User: The target is an anti-sigma factor antagonist from Chlorobiaceae, and the binder is a nanobody.

Target sequence: MIFHLDTSTGQSVGIVTLKNRIDASNSSELQKVFTQWLQQASVFIFDCKELDFIDSSGLGAIVSCLRKALEQHGDLKLAALGPKVSMIFELTKAKQLFSIFSDATEALQSFSTVGTK

Starting nanobody: QVQLQESGGGLVQAGGSLRLSCTTSGFIFGVRVSSWFRQAPGEEREFVGAIDIFGTTADYADSVKGRFTISRDNAKNTFYLQMNSLKTEDTAVYYCAKTREGYGYSRASGYDYWGQGTQVTVSS

This is the structural model for those sequences.
């Protein structure tokens, strides 16, 4: 997984690229590094373009990251869910918890219109 | 179509208590925050408090801290405003609202879904 900050919208957005799989073998690592990334941004995009597989542990880790972002008055949005991963989110009803975008560019632009008055 | 409906408003004496309910018909994907606002005659709509999708209270207006509590019942698709130690200054129309954004939630302009309002009148 790869992390970088994007400041093009006028606020710092943490962009996380998830690759290959998120499962019981690495879900704890995702949660640990996310608490470190929360020191740099409060709003995040998980770019799932290269994410091929997720299980219940991986899904729980992503939901935990959303909870931590919301506790800091931020947010976490998803982008580019592949068909298999999208089906897992739907079957578990986790899709209801997220704003999901077709790609990271659309998700990024969604943060440039928030915080009015 | 999604609709929010407030209930539980009415007349109450100062020092009394009242519980408002907001029931959502339908479903809103990606809801982040559920909030209460209020509006007295001739005034702008004022933020009262908010709760996130996990039930963690995000914030309350200073004027209501310690007296008002927001809670939710997901099984009933309902969230509540418990108002204790009511004052005549709490007299207003109370609105529930929901937003899909996790921040900026203290501003009414950030909300796309609103109830029709319920009147709360606090008599001395």
């Amino acid at each position: 997984m790869i992390f970088h900050l994007d400041t093009s919208t006028g606020q710092s957005v943490g962009i996380v690229t998830l690759k290959n799989r998120i499962d019981a073998s690495n879900s704890s690592e995702l949660q640990k590094v996310f608490t470190q990334w929360l020191q740099q941004a409060s709003v995040f995009i998980f770019d799932c373009k290269e994410l091929d597989f997720i299980d219940s542990s991986g899904l729980g880790a992503i939901v935990s990251c959303l909870r931590k972002a919301l506790e800091q008055h931020g947010d976490l949005k998803l982008a580019a869910l592949g068909p298999k991963v999208s089906m897992i989110f739907e079957l578990t009803k986790a899709k209801q918890l997220f704003s999901i975008f077709s790609d990271a560019t659309e998700a990024l632009q969604s943060f440039s219109t928030v915080g009015t008055k | 179509q999604v609709q929010l409906q407030e209930s539980g408003g009415g007349l109450v004496q100062a020092g009394g208590s009242l519980r408002l309910s907001c029931t959502t018909s339908g479903f809103i994907f990606g809801v982040r925050v559920s909030s209460w606002f209020r509006q007295a005659p001739g005034e702008e709509r004022e933020f009262v408090g908010a709760i996130d999708i996990f039930g963690t209270t995000a914030d309350y207006a200073d004027s209501v801290k310690g007296r008002f509590t927001i809670s939710r019942d997901n099984a009933k698709n309902t969230f509540y405003l418990q108002m204790n130690s009511l004052k005549t200054e709490d007299t207003a129309v109370y609105y529930c609202a929901k937003t899909r954004e996790g921040y900026g939630y203290s501003r009414a302009s950030g909300y796309d879904y609103w109830g029709q309002g319920t009147q709360v009148t606090v008599s001395s």

Where do they meet?

Reply: The modelled site combines a hydrophobic helical patch around target Leu66 and Leu70 with charged Asp75 and Lys77 on a strand, and the backbone around Gln96. All structures and binding outcomes here are computational estimates, and none has been measured. Numbering is sequential along each chain.

User: Binder Val33, in CDR1, has no steady target contact. With V33W, does the binder hold on any differently?

Reply: Yes, it is predicted to hold on better. Trp33 brushes target Leu70 and His73, and binder Tyr105 now rests against His73, so the large ring may fill spare room. The change is kept.

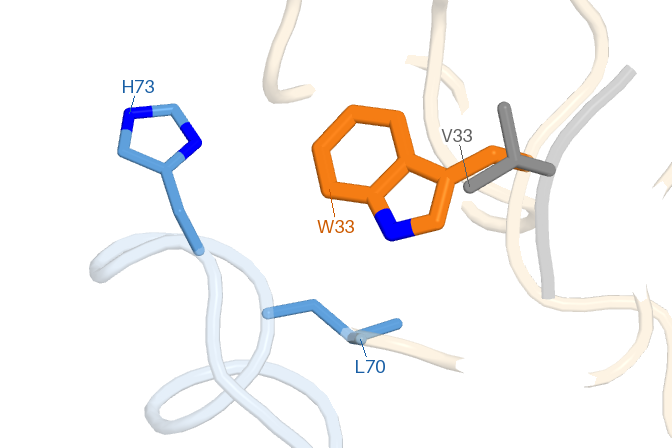
V33W beside target Leu70 and His73, with the old side chain gray, the new one orange and target residues blue. These views use one predicted model apiece and draw its polar contacts as dashes; some don't hold up in repeat predictions, and the text doesn't count them.

User: Binder Arg100, in CDR3, grazes target Asp75 and Ser99. Does R100E reduce affinity?

Reply: Yes, predicted affinity falls sharply. No reliable pose emerges, but a negative charge near Asp75 may be repelled. Arg100 stays.

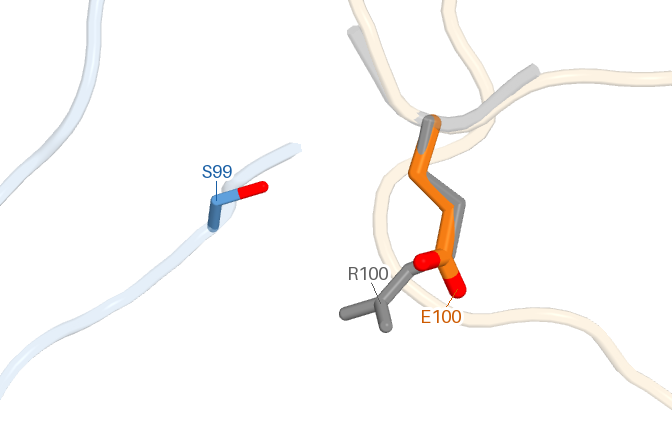
R100E beside target Ser99.

User: In CDR3, binder Tyr103 lies against target Val43, Phe111 and Val114, hydrogen bonding to Gln11 and the Phe111 backbone. Binder Ser109 skims target Lys117. Tell me if Y103F with S109G compromises binding.

Reply: Yes, severely in the prediction, and the binder's placement becomes uncertain. Losing the tyrosine hydroxyl or loosening the loop with glycine could be responsible. Neither change is kept.

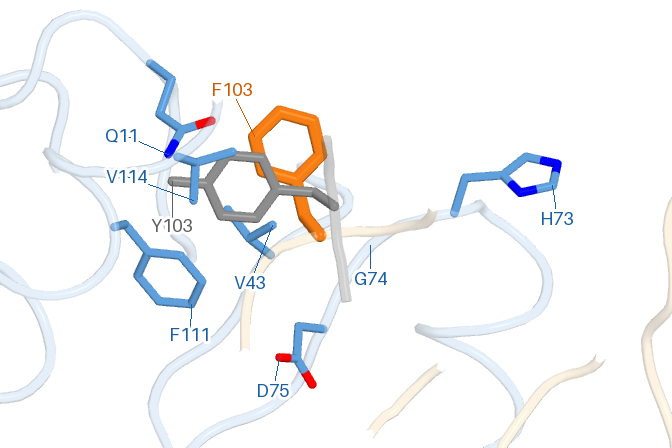
Y103F near target Gln11, Val43, Phe111 and Val114.

User: In CDR1, binder Phe29 rests on target Gln96. Binder Arg32 lies against target Leu66 and Leu70, forms a salt bridge with Asp75 and hydrogen bonds to the Leu97 backbone. Do F29N and R32E together alter the hold?

Reply: Yes, this mutant is predicted to lose hold and is dropped. Its pose is unresolved; both the lost ring and an acid facing Asp75 are plausible causes.

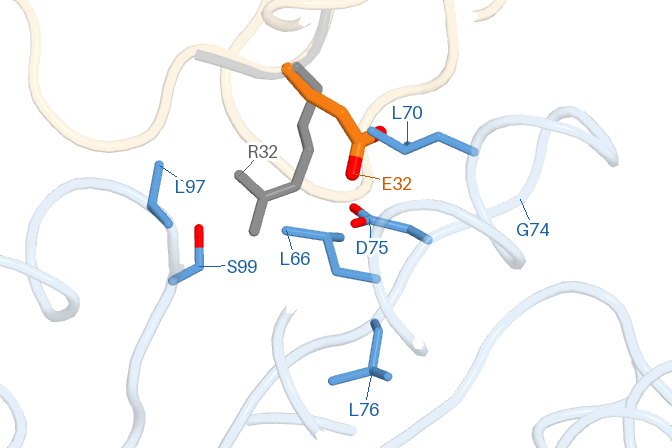
R32E laid onto the earlier pose, near target Leu66, Leu70, Asp75 and Leu97.

User: In CDR3, the backbone of binder Gly102 hydrogen bonds to target Asp75, while binder Gly110 has no steady contact. Does G102K with G110F reduce affinity?

Reply: Yes, computed affinity drops greatly, so both glycines stay. There is no dependable pose, but either new side chain might crowd or reshape the loop.

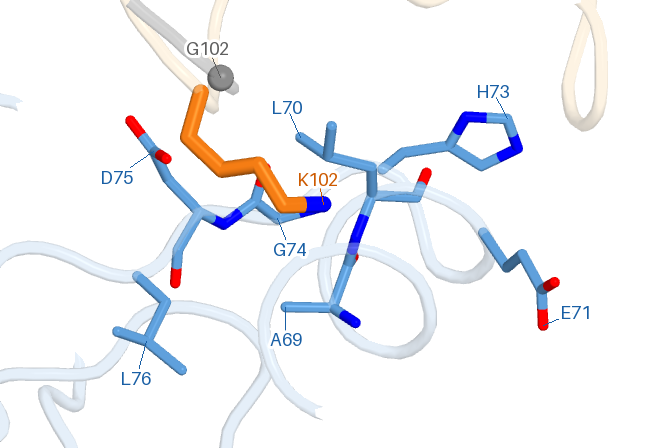
G102K laid onto the earlier pose, near target His73, Gly74 and Asp75.

User: Binder Gly30 shares a backbone hydrogen bond with target Gln96, and binder Arg32 pairs with target Asp75. Tell me if G30W with R32W compromises binding.

Reply: Yes, predicted binding suffers badly, and the pair is discarded. The complex cannot be modelled confidently. The bulky rings may not fit, and tryptophan cannot form the salt bridge.

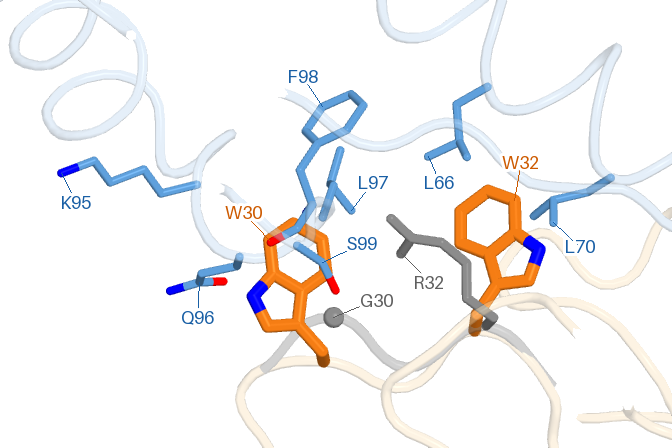
R32W and G30W laid onto the earlier pose, near target Leu70, Gln96 and Leu97.

User: If R32F alone replaces that arginine, which also touches the target's leucines, is the hold different?

Reply: Yes, the predicted hold is far weaker, with no trustworthy pose. Phenylalanine could suit the leucines, so the loss suggests that arginine's charge and hydrogen bonding matter. Arg32 stays.

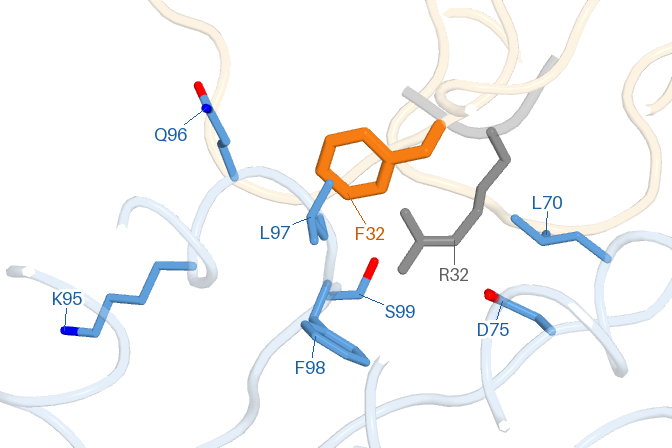
R32F near target Leu70, Asp75 and Leu97.

User: Binder Thr56, in CDR2, lightly touches target Arg67 and Glu71. Does T56Y reduce affinity?

Reply: Yes, predicted affinity decreases, so Thr56 stays. Tyr56 does settle against Arg67, so the contacts don't explain the decline.

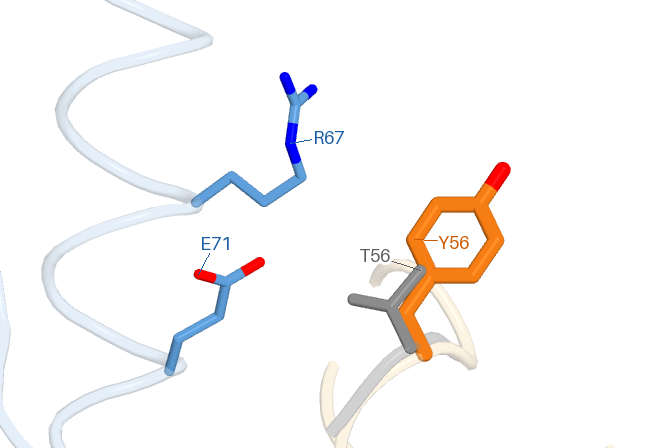
T56Y beside target Arg67 and Glu71.

User: Binder Asp59, in CDR2, makes no consistent target contact. Tell me if D59L compromises binding.

Reply: Yes, modelled binding weakens, and the change is dropped. Leu59 makes no steady contact either. Binder Gly30 gains a backbone hydrogen bond with target Phe98, but binder Tyr103 loses its packing against target Phe111, and binder Tyr105 its hydrogen bond to target His73. The effect may be indirect.

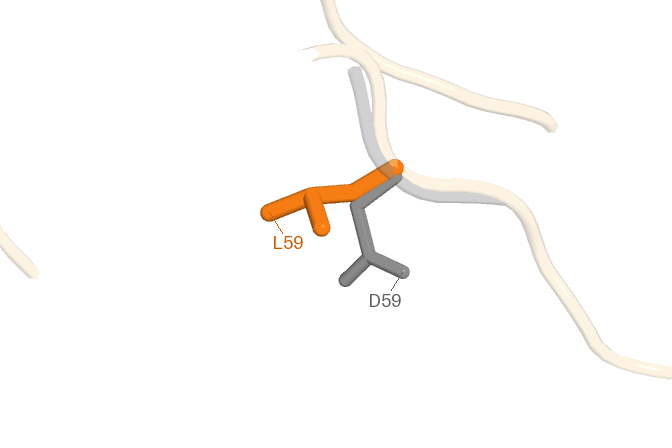
D59L with the old binder laid onto the new pose and no target residue close enough to draw.

User: Binder Glu101, in CDR3, forms a salt bridge with target Lys77 and touches Val114, but sits near the like charge of Asp75. Does E101Y alter the hold?

Reply: Yes, it is expected to lose much of its hold, and no clear pose emerges. The salt bridge probably outweighs the repulsion. Glu101 stays.

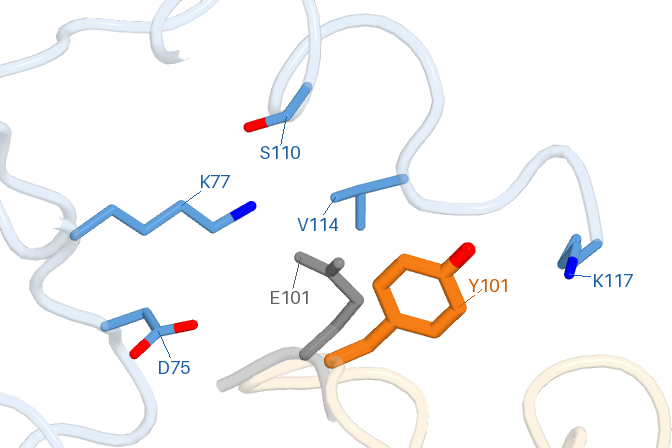
E101Y near target Asp75, Lys77 and Val114.

User: Binder Tyr103 still reaches target Gln11, Val43, Phe111 and Val114. Does Y103P reduce affinity?

Reply: No, predicted affinity rises greatly, making this the best design so far. Pro103 gives up the hydrogen bonds and nestles against target Val43 and Gly74. Its compact, rigid ring may hold CDR3 in a shape that fits.

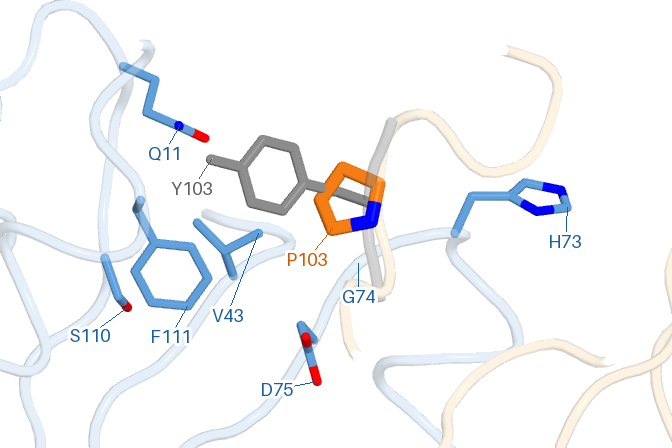
Y103P near target Gln11, Val43, Gly74 and Phe111.

User: Binder Thr57, in CDR2, grazes target Leu70, Glu71 and His73. Tell me if T57S compromises binding.

Reply: No, predicted binding is about the same. Ser57 brushes only Glu71, suggesting that the methyl group adds little. The best design so far keeps Thr57.

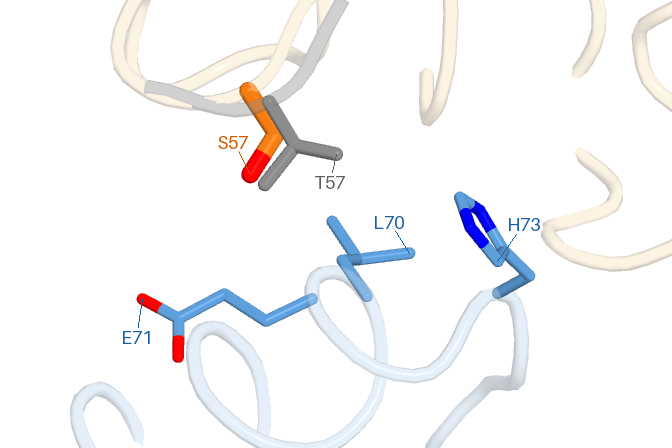
T57S near target Leu70, Glu71 and His73.

User: Binder Gly102 bonds through its backbone to target Asp75. With G102I alone, is the hold different?

Reply: Yes, the computed hold is far weaker. Ile102 only skims target Leu70, His73, Gly74 and Asp75, without that bond. Binder Arg32 also loses its packing against target Leu66 and its bond to the Leu76 backbone. A side chain here probably blocks close approach, and Gly102 stays.

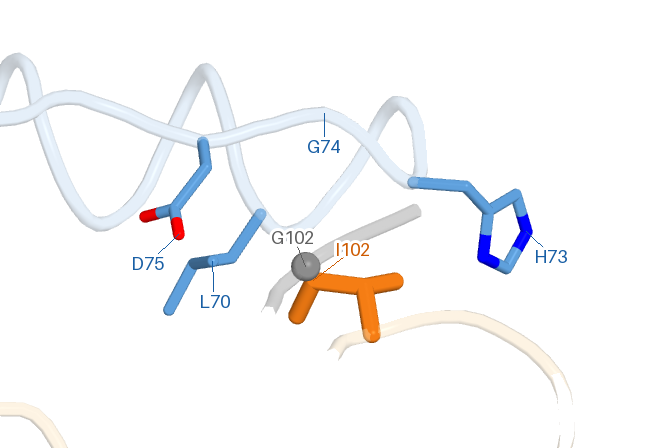
G102I near target Leu70, His73, Gly74 and Asp75.

User: Binder Ala108, in CDR3, has no lasting target contact. Does A108P reduce affinity?

Reply: No, predicted affinity seems steady. Pro108 also lacks a lasting contact, which may explain the tolerance. Ala108 stays.

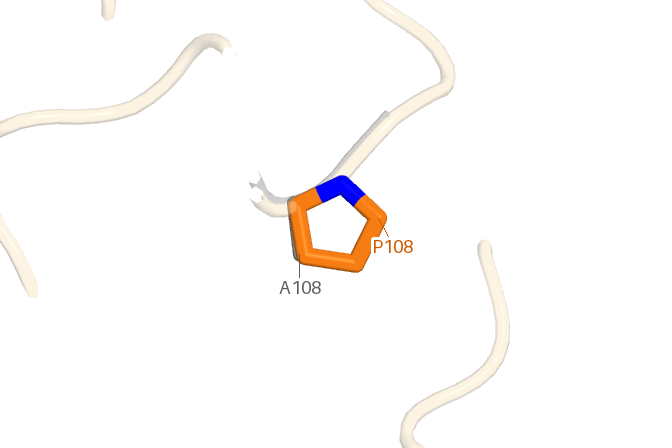
A108P, with no target residue close enough to draw.

User: Binder Ile53, in CDR2, brushes target Leu66, Leu70 and Leu97. Binder Tyr105, in CDR3, rests against target His73 and hydrogen bonds to it. Tell me if I53V with Y105F compromises binding.

Reply: It doesn't; predicted binding strengthens, and both changes are kept. Val53 grazes Leu70 and Leu97, while Phe105 stays against His73 without the hydrogen bond. That bond appears dispensable, though neither change can be credited alone.

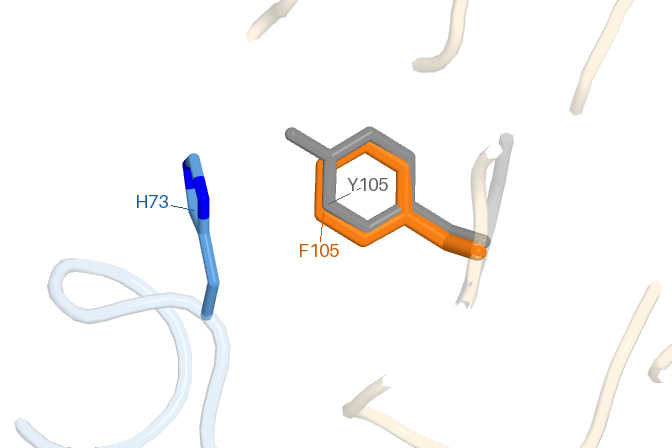
Y105F beside target His73.

User: Binder Arg32 now bonds to the backbones of target Leu76 and Leu97, besides pairing with Asp75. Does R32Y alter the hold?

Reply: Yes, the predicted hold weakens greatly, leaving no convincing pose. A hydroxyl apparently cannot replace arginine's positive, branched hydrogen bond donor. Arg32 stays.

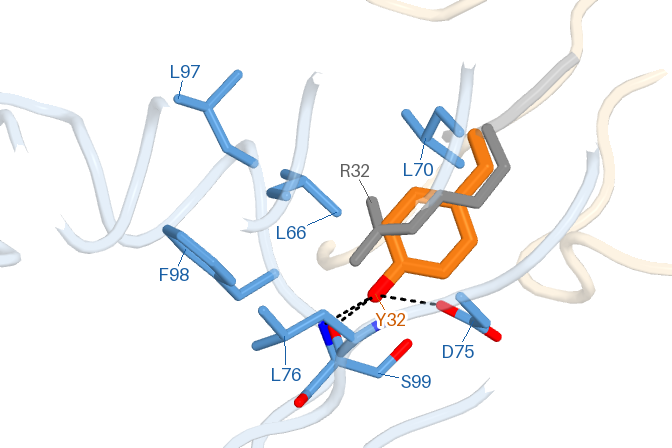
R32Y near target Asp75, Leu76 and Leu97.

User: Binder Pro103 sits against target Val43 and Gly74, and binder Phe105 against target His73. Does P103N with F105Y reduce affinity?

Reply: Yes, modelled affinity decreases, so neither is kept. Asn103 keeps the same neighbors and Tyr105 regains its hydrogen bond, but binder Trp33 loses its packing against His73. Lost proline rigidity may contribute, though the two effects cannot be separated.

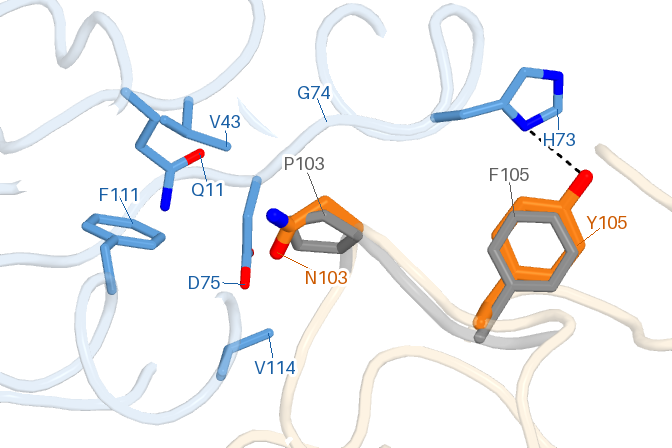
P103N and F105Y near target Val43, His73 and Gly74.

User: Which design is best overall?

Reply: The mutant carrying V33W, I53V, Y103P and Y105F. It is predicted to bind far better than the start, with a confidently modelled interface.

Its sequence: QVQLQESGGGLVQAGGSLRLSCTTSGFIFGVRWSSWFRQAPGEEREFVGAIDVFGTTADYADSVKGRFTISRDNAKNTFYLQMNSLKTEDTAVYYCAKTREGPGFSRASGYDYWGQGTQVTVSS

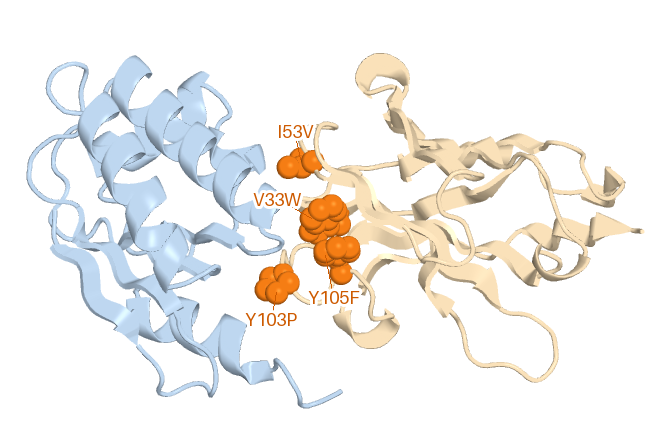
The final complex, with the target pale blue, the binder pale orange and side chains that differ from the start as orange spheres.

User: What does this target want from a binder?

Reply: The predictions favor a polar core: binder Arg32 pairing with target Asp75 and nearby backbone, binder Glu101 pairing with target Lys77, and glycine at binder position 102 for close approach.

Around that core, they favor rings. Binder Phe27 and Phe29 cover target Gln96, binder Phe54 covers the hydrophobic helical patch, and binder Trp33 and Phe105 meet target His73. Compact proline at binder position 103 suits target Val43 and Gly74.

On the binder, they disfavor aromatics at 32, 56 or 101, an acid at 100, bulk at 102 and leucine at 59. At this site, fit and charge pairing appear to matter more than keeping every hydrogen bond.